Student: How can a small helical binder grip a surface that mixes aromatic rings and greasy side chains with arginines and histidines? The target is a YdhG-like domain-containing protein from unclassified Methanomassiliicoccales.

Target sequence: MDGKKVRMAKGPESVEEYLAALPVTVQEIVGELRAVIRSAAPDSKEIFRYRIPIFVHHGHLVGYAAYQDHYSLHLMSPELMRRFEDDLSAYGRTTATIHFSYDDPLPKDLIYRLVKARMAENEARE

Starting sequence of the 65-residue binder: DPEEEEVRRLLAEIKRVINQIAPEAVDANFAAILKAYNLIEAGERAVDARDLRRALRILRRIRDQ

Backbone model:
């Protein structure tokens, strides 16, 4: 089966493979992010889809990814980005994604509150 | 089932196209990626090829930037 050669040349196919491919210091930071998300959403499931880790709780909840010069929390809600604008003022961000510097402490309380708010949005949609 | 076969073929193509997108392009285009995710989930759940074709168009546009 030719897929083995192609698969070895491709990127990770699971959350575990994704994390293992990151530098060790990045793994530690992302591990802290994952722990906060799990504390807020203990019944959520983490899947690997579309090249990034995704947490699922009544649909897509949040995603995250690590890059060379930052890591991202994909909040997936432009509404919550606007609602939390004052809390997010110190962070680079897009319409639905928050950028974190590897040089800064992870804002665990803020992330916890964001994930709880996303859970409420998903649960309201049913 | 023809619709299930079409959905399966589209999901495979979606996976191929996603793998062709640079990681930084996923980050830079996440609003469009989110829309594509929502369409993929809806299309899988409903066995609806129309939503998957819309998702594929979005992903191809990002790839081709």
């Amino acid at each position: 089966m030719d897929g083995k050669k192609v698969r070895m040349a491709k990127g990770p196919e699971s959350v575990e493979e994704y994390l293992a491919a990151l530098p060790v210091t990045v793994q530690e930071i992302v591990g802290e992010l994952r722990a906060v998300i799990r504390s807020a959403a203990p019944d959520s499931k983490e899947i690997f889809r579309y090249r990034i880790p995704i947490f699922v709780h009544h649909g897509h909840l949040v995603g995250y990814a690590a890059y060379q010069d930052h890591y991202s929390l994909h909040l997936m809600s432009p509404e919550l980005m606007r609602r939390f604008e004052d809390d997010l003022s110190a962070y680079g961000r897009t319409t639905a994604t928050i950028h974190f510097s590897y040089d800064d402490p992870l804002p665990k309380d803020l992330i916890y509150r964001l994930v709880k708010a996303r859970m409420a949005e998903n649960e309201a949609r049913e | 089932d023809p619709e299930e076969e079409e959905v399966r073929r589209l999901l495979a193509e979606i996976k191929r196209v996603i793998n062709q997108i640079a990681p930084e392009a996923v980050d830079a285009n996440f609003a469009a990626i989110l829309k594509a995710y929502n369409l993929i989930e809806a299309g899988e759940r409903a066995v609806d090829a129309r939503d998957l074709r819309r998702a594929l168009r979005i992903l191809r546009r990002i790839r081709d930037q």

Tutor: It has to cover nonpolar surface while giving the polar groups partners in place of water. Every structure and binding effect here comes from a model's prediction, not from measurement.

Student: What does E24V do? The binder's Glu24, in helix 2, rests against target Tyr67.

Tutor: Predicted binding is essentially unchanged, so Glu24 stays. Valine only grazes Tyr67, which suggests that this contact contributes little.

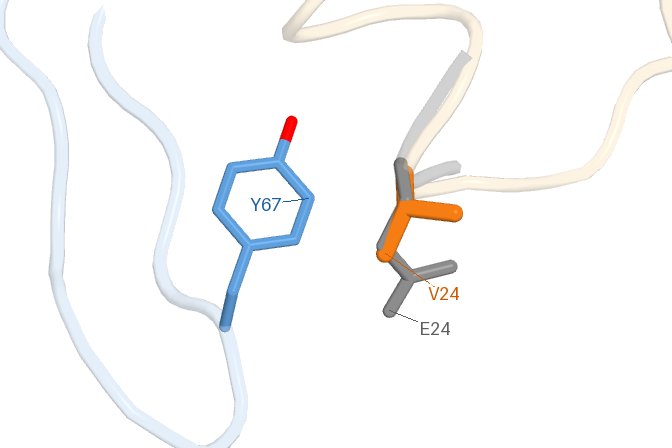
E24V beside target Tyr67, with the old side chain gray, the new one orange and target residues blue. Only one of the repeated predictions is pictured each time, with dashes for its possible hydrogen bonds; the text counts only contacts that most of the models share.

Student: And F30L with L34Y? On helix 2, Phe30 lies against target Ile52, His74 and Met76, and Leu34 against Met76.

Tutor: The pair is predicted to weaken binding and is dropped. The model cannot place this binder reliably. Leucine may underfill the ring's space, or tyrosine may crowd Met76.

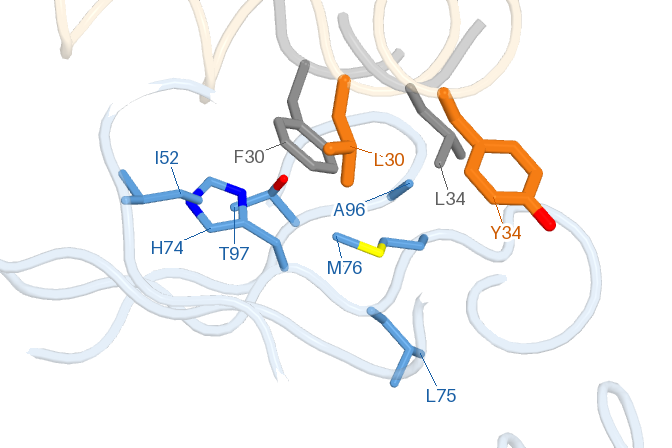
F30L and L34Y with target Ile52, His74, Met76 and neighbors.

Student: What about N19Y with Y37W? Asn19, in helix 1, brushes target Lys10 and Arg51, while Tyr37, in helix 2, leans on target Tyr50.

Tutor: There is no clear predicted change, and neither is kept. Tyr19 hydrogen-bonds to the backbone of target Pro12 and lies against Arg51. Trp37 spreads across target Tyr50, Ile52, Ile54, His60 and Met76. More contact need not mean a better design.

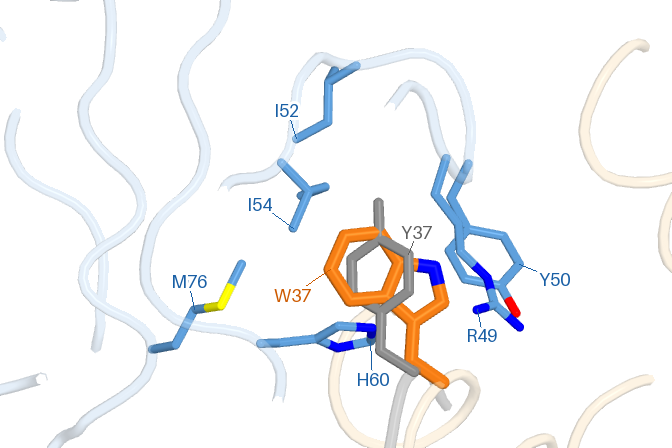
Y37W among target Arg49, Tyr50, Ile52, Ile54, His60 and Met76.

Student: Suppose F30L comes with Y37L, replacing the rings that meet target Ile52, His74, Met76 and Tyr50?

Tutor: That is a large predicted loss, with no trustworthy binding arrangement. Leucines probably cover this surface less well than flat rings, though the two effects cannot be separated.

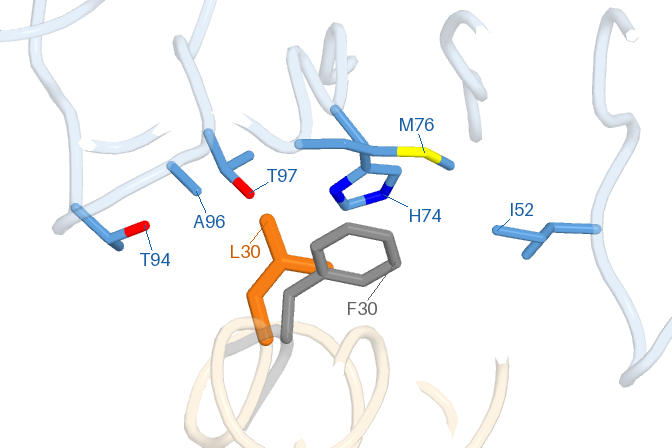
F30L, laid onto the earlier design's pose, near target Ile52, His74 and Met76.

Student: How about Y37H with N38R? Tyr37 sits on target Tyr50, and Asn38, next along the helix, has no lasting contact.

Tutor: Predicted binding is greatly improved, making this the best design so far. His37 hydrogen-bonds to Tyr50 and nestles against it and target His60, while Arg38 just reaches Met76. The binder's Asn19 gains a backbone hydrogen bond with target Arg51, while Ile18 loses its hold on Arg51 and Glu41 its salt bridge to target Arg49. A compact polar ring plausibly suits this spot, but the credit belongs to the pair.

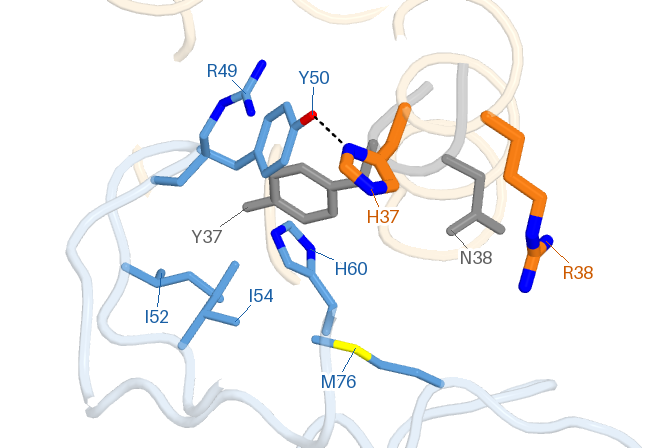
Y37H and N38R with target Tyr50, His60, Met76 and neighbors.

Student: From that design, what do P23S and F30P do? Pro23, early in helix 2, now has a backbone hydrogen bond with target Tyr67, and Phe30 still meets Ile52, His74 and Met76.

Tutor: They are computed to be strongly unfavorable, and the binder's placement becomes uncertain. Proline at 30 removes the ring and probably disrupts the helix, since it has no backbone NH. Serine may also loosen the helix's start.

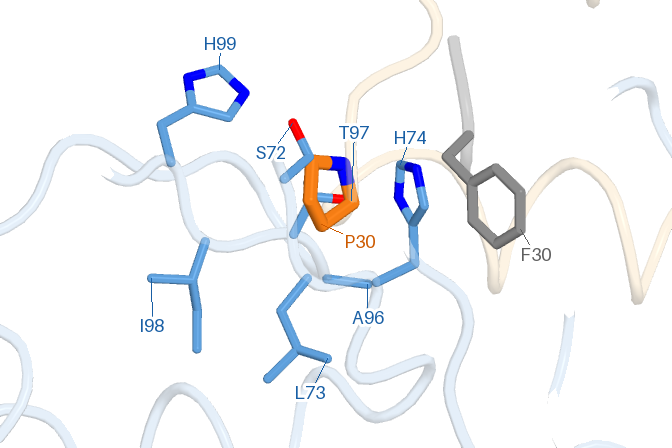
F30P, laid onto the earlier design's pose, near target Ser72, His74, Thr97 and His99.

Student: And L34F with R38L? Leu34 presses on target Met76, which Arg38 only skims.

Tutor: Predicted binding is sharply reduced. Phe34 reaches target Tyr50, His60 and Met76, Leu38 grazes His60, and the binder's Glu41 hydrogen-bonds to Tyr50. However, the binder's Ile18 leaves Tyr50, Val26 leaves Arg51, and Pro23 loses its bond with Tyr67. The bulkier ring may pry the binder away elsewhere, although losing arginine could also matter.

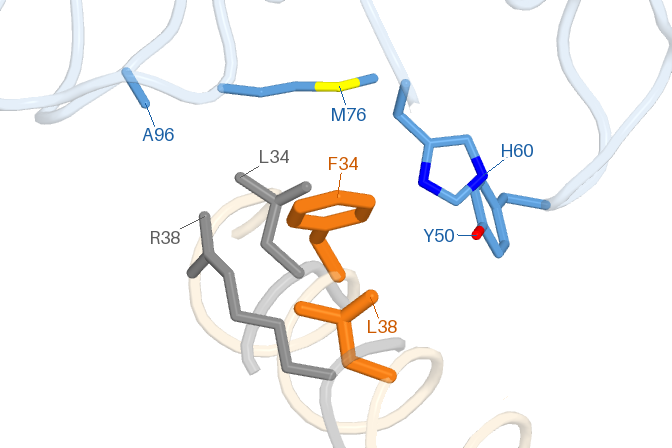
L34F and R38L with target Tyr50, His60, Met76 and Ala96.

Student: What happens with I21L and D27A? Ile21, in the loop between the helices, has a backbone hydrogen bond with target Arg51. Asp27, in helix 2, touches target Tyr67 and hydrogen-bonds to His70, Ser72 and His99.

Tutor: A large predicted loss follows, without a dependable model of the complex. Alanine cannot accept those side-chain hydrogen bonds, a likely cause, but the loop substitution may contribute.

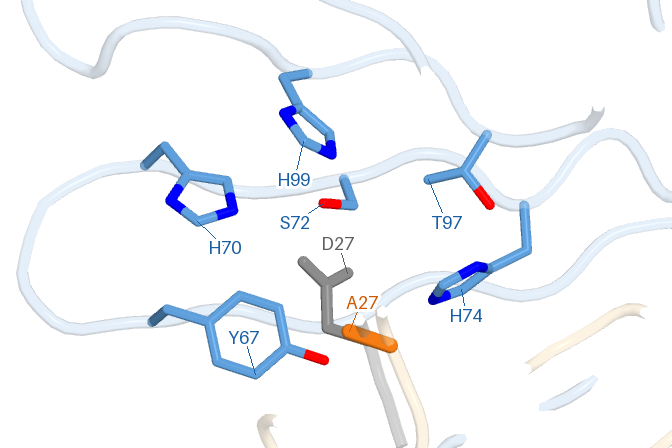
D27A facing target Tyr67, His70, Ser72, His99 and neighbors.

Student: Consider V26A with F30Y. Val26, in helix 2, rests on target Arg51, and Phe30 on Ile52, His74 and Met76.

Tutor: Together they are predicted to weaken binding greatly, and no convincing pose emerges. The ring survives, but its added hydroxyl may lack room or a partner. Alanine may also leave a gap beside Arg51.

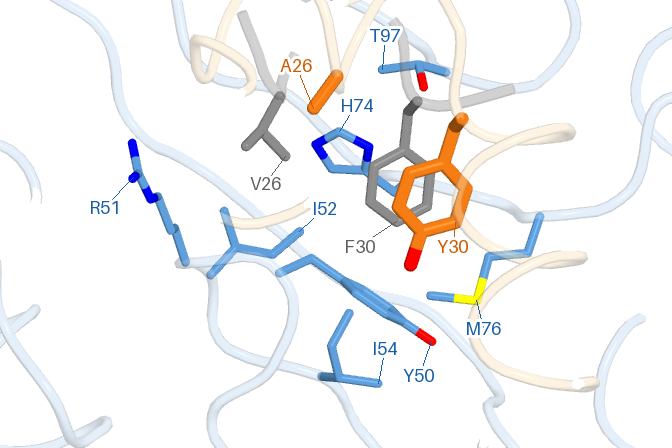
F30Y and V26A with target Arg51, Ile52, His74, Met76 and neighbors.

Student: What of E24F with F30Q, changing Glu24 on target Tyr67 and Phe30 in that same patch?

Tutor: Predicted binding falls steeply, and the model is unsure where the binder sits. A polar amide probably substitutes poorly for a ring against Ile52 and Met76. The effect of Phe24 alone is unknown.

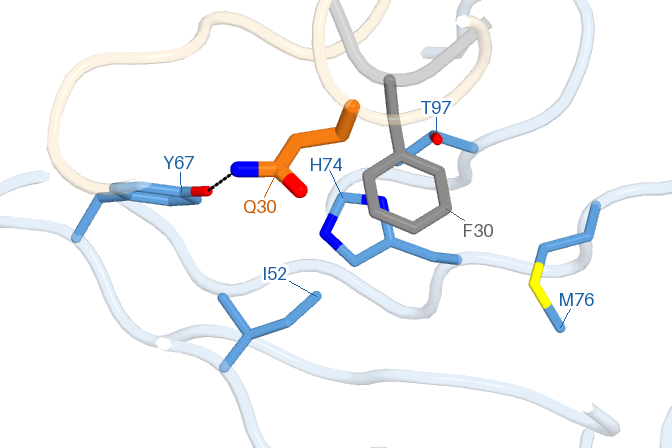
F30Q with target Ile52, Tyr67, His74, Met76 and Thr97.

Student: And P23M with F30T? Those replace the proline bonded to target Tyr67 and the ring on Ile52, His74 and Met76.

Tutor: This pair is computed to be very unfavorable, with no reliable placement either. Threonine is short, polar and a weak helix former, so it likely leaves the patch uncovered. Methionine also gives up proline's rigidity.

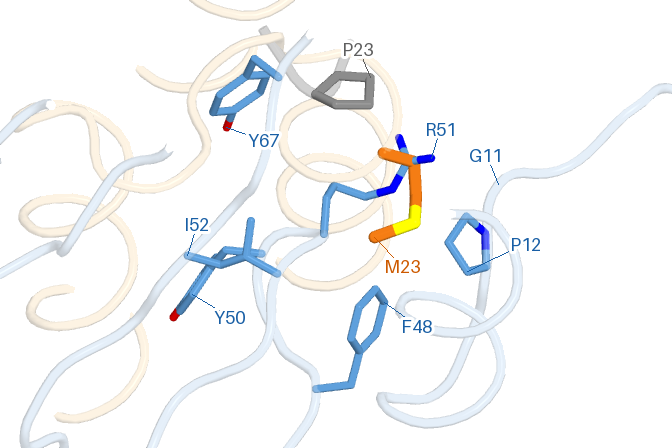
P23M, laid onto the earlier design's pose, near target Tyr50, Arg51, Ile52 and Tyr67.

Student: How does I21L fare with I40M? Ile21 has its backbone bond with target Arg51, and Ile40, in helix 2, lightly touches target Arg49 and Tyr50.

Tutor: Predicted binding is much reduced. Leu21 keeps the bond, and Met40 makes no consistent contact. Such small contact changes do not explain the loss. Perhaps the isoleucines help hold the binder's own shape.

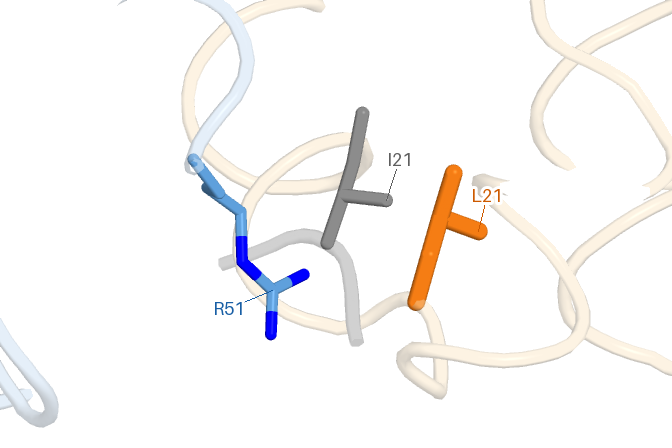
I21L beside target Arg51.

Student: What about V26F with I40F, where Val26 meets target Arg51 and Ile40 skims Arg49 and Tyr50?

Tutor: The result is a large predicted loss, and the binder shifts. Phe26 lands on target Tyr50 and Met76, Phe40 and Ile18 lie against Arg49, and Asp27 gains a hydrogen bond to target Thr97. Meanwhile, the backbone bonds of Ile21 with Arg51 and Pro23 with Tyr67 disappear, as does Asp27's contact with Tyr67. The added bulk seems to push the binder out of register.

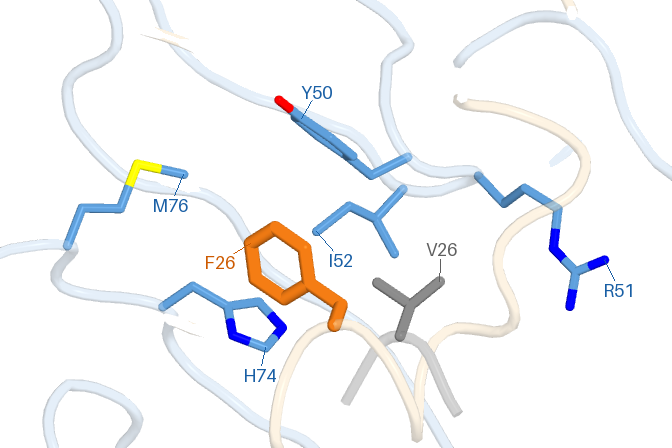
V26F with target Tyr50, Arg51, Ile52, His74 and Met76.

Student: And N19Q with L34V? Asn19 has a backbone hydrogen bond with target Arg51, and Leu34 lies on Met76.

Tutor: These are predicted to strengthen binding, and both join His37 and Arg38 in the best design so far. Gln19 and Val34 keep the same contacts, so the reason is unclear. Glutamine may suit the helix better, or the smaller valine may seat more easily.

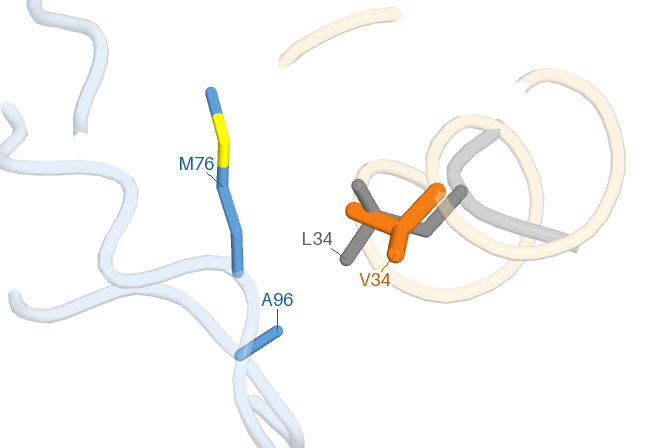
L34V with target Met76 and Ala96.

Student: On that background, what does D27Y alone do? Asp27 contacts target Tyr67 and hydrogen-bonds to His70, Ser72 and His99.

Tutor: It is computed to be strongly unfavorable, leaving no credible pose. Here the loss belongs to position 27 itself. As with the alanine variant, the likely explanation is that this polar cluster needs a compact carboxylate, which tyrosine's bulky ring and hydroxyl cannot imitate.

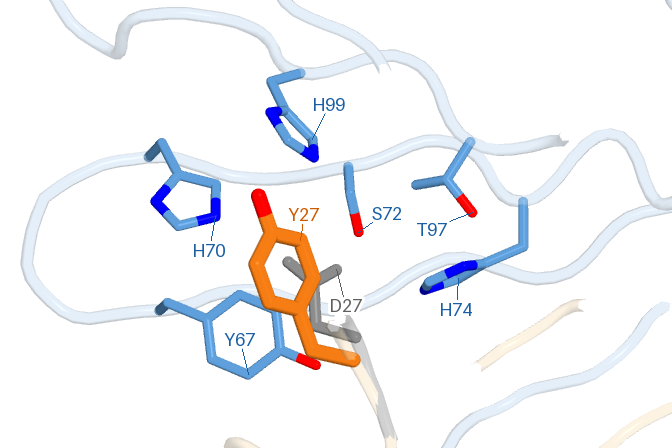
D27Y facing target Tyr67, His70, Ser72, His99 and neighbors.

Student: What about K15E? Lys15, in helix 1, has no regular contact with the target.

Tutor: It gives a predicted gain and is kept. Glu15 forms a salt bridge with target Arg49, and the binder's His37 adds a hydrogen bond to target His60. Replacing a positive charge with a negative one near an arginine probably accounts for the improvement.

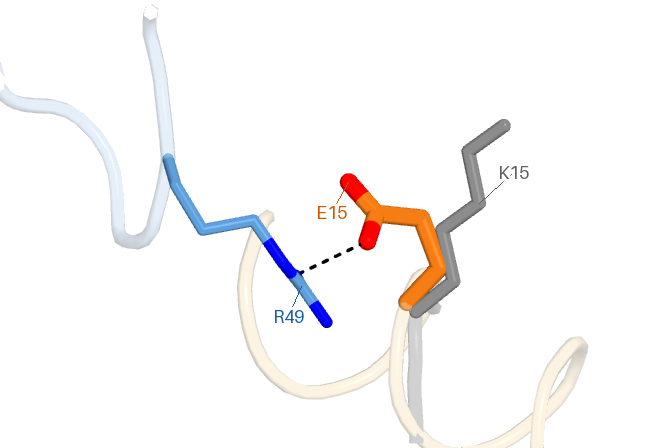
K15E beside target Arg49.

Student: Which design is best overall?

Tutor: The one carrying K15E, N19Q, L34V, Y37H and N38R. Its modelled interface is confident, and its predicted binding is far better than at the start.

Final sequence: DPEEEEVRRLLAEIERVIQQIAPEAVDANFAAIVKAHRLIEAGERAVDARDLRRALRILRRIRDQ

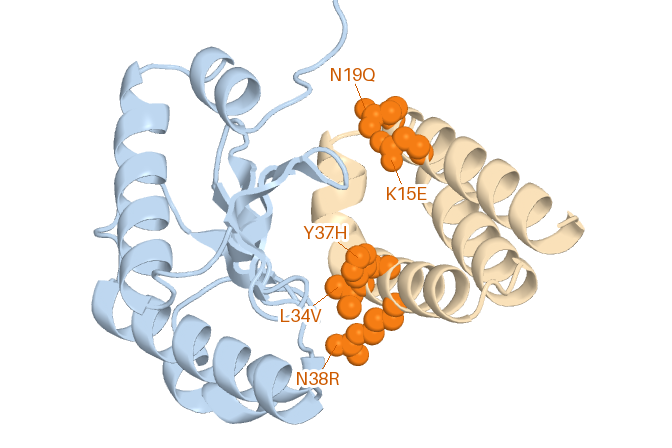
The final complex, with the target pale blue, the binder pale orange and side chains that differ from the start as orange spheres.

Student: So what does this target want from a binder?

Tutor: The predictions favor aspartate at 27 for target His70, Ser72 and His99, and phenylalanine at 30 on Ile52, His74 and Met76. Every variant replacing Phe30 loses predicted binding, though each has a second substitution. They also favor glutamate at 15 for target Arg49 and, from paired substitutions, histidine at 37 for Tyr50 and His60 and a modest nonpolar residue at 34 for Met76. Arg38 lies near the like-charged target Arg125, so its own value is uncertain.

The favored designs keep the backbone hydrogen bonds of Gln19 and Ile21 with target Arg51 and of Pro23 with Tyr67, while Ile18 and Ile33 cover Tyr50. The predictions argue against replacing Asp27 or Phe30 and, more tentatively, against large rings at 26 or 34 and changes to Ile21 or Ile40.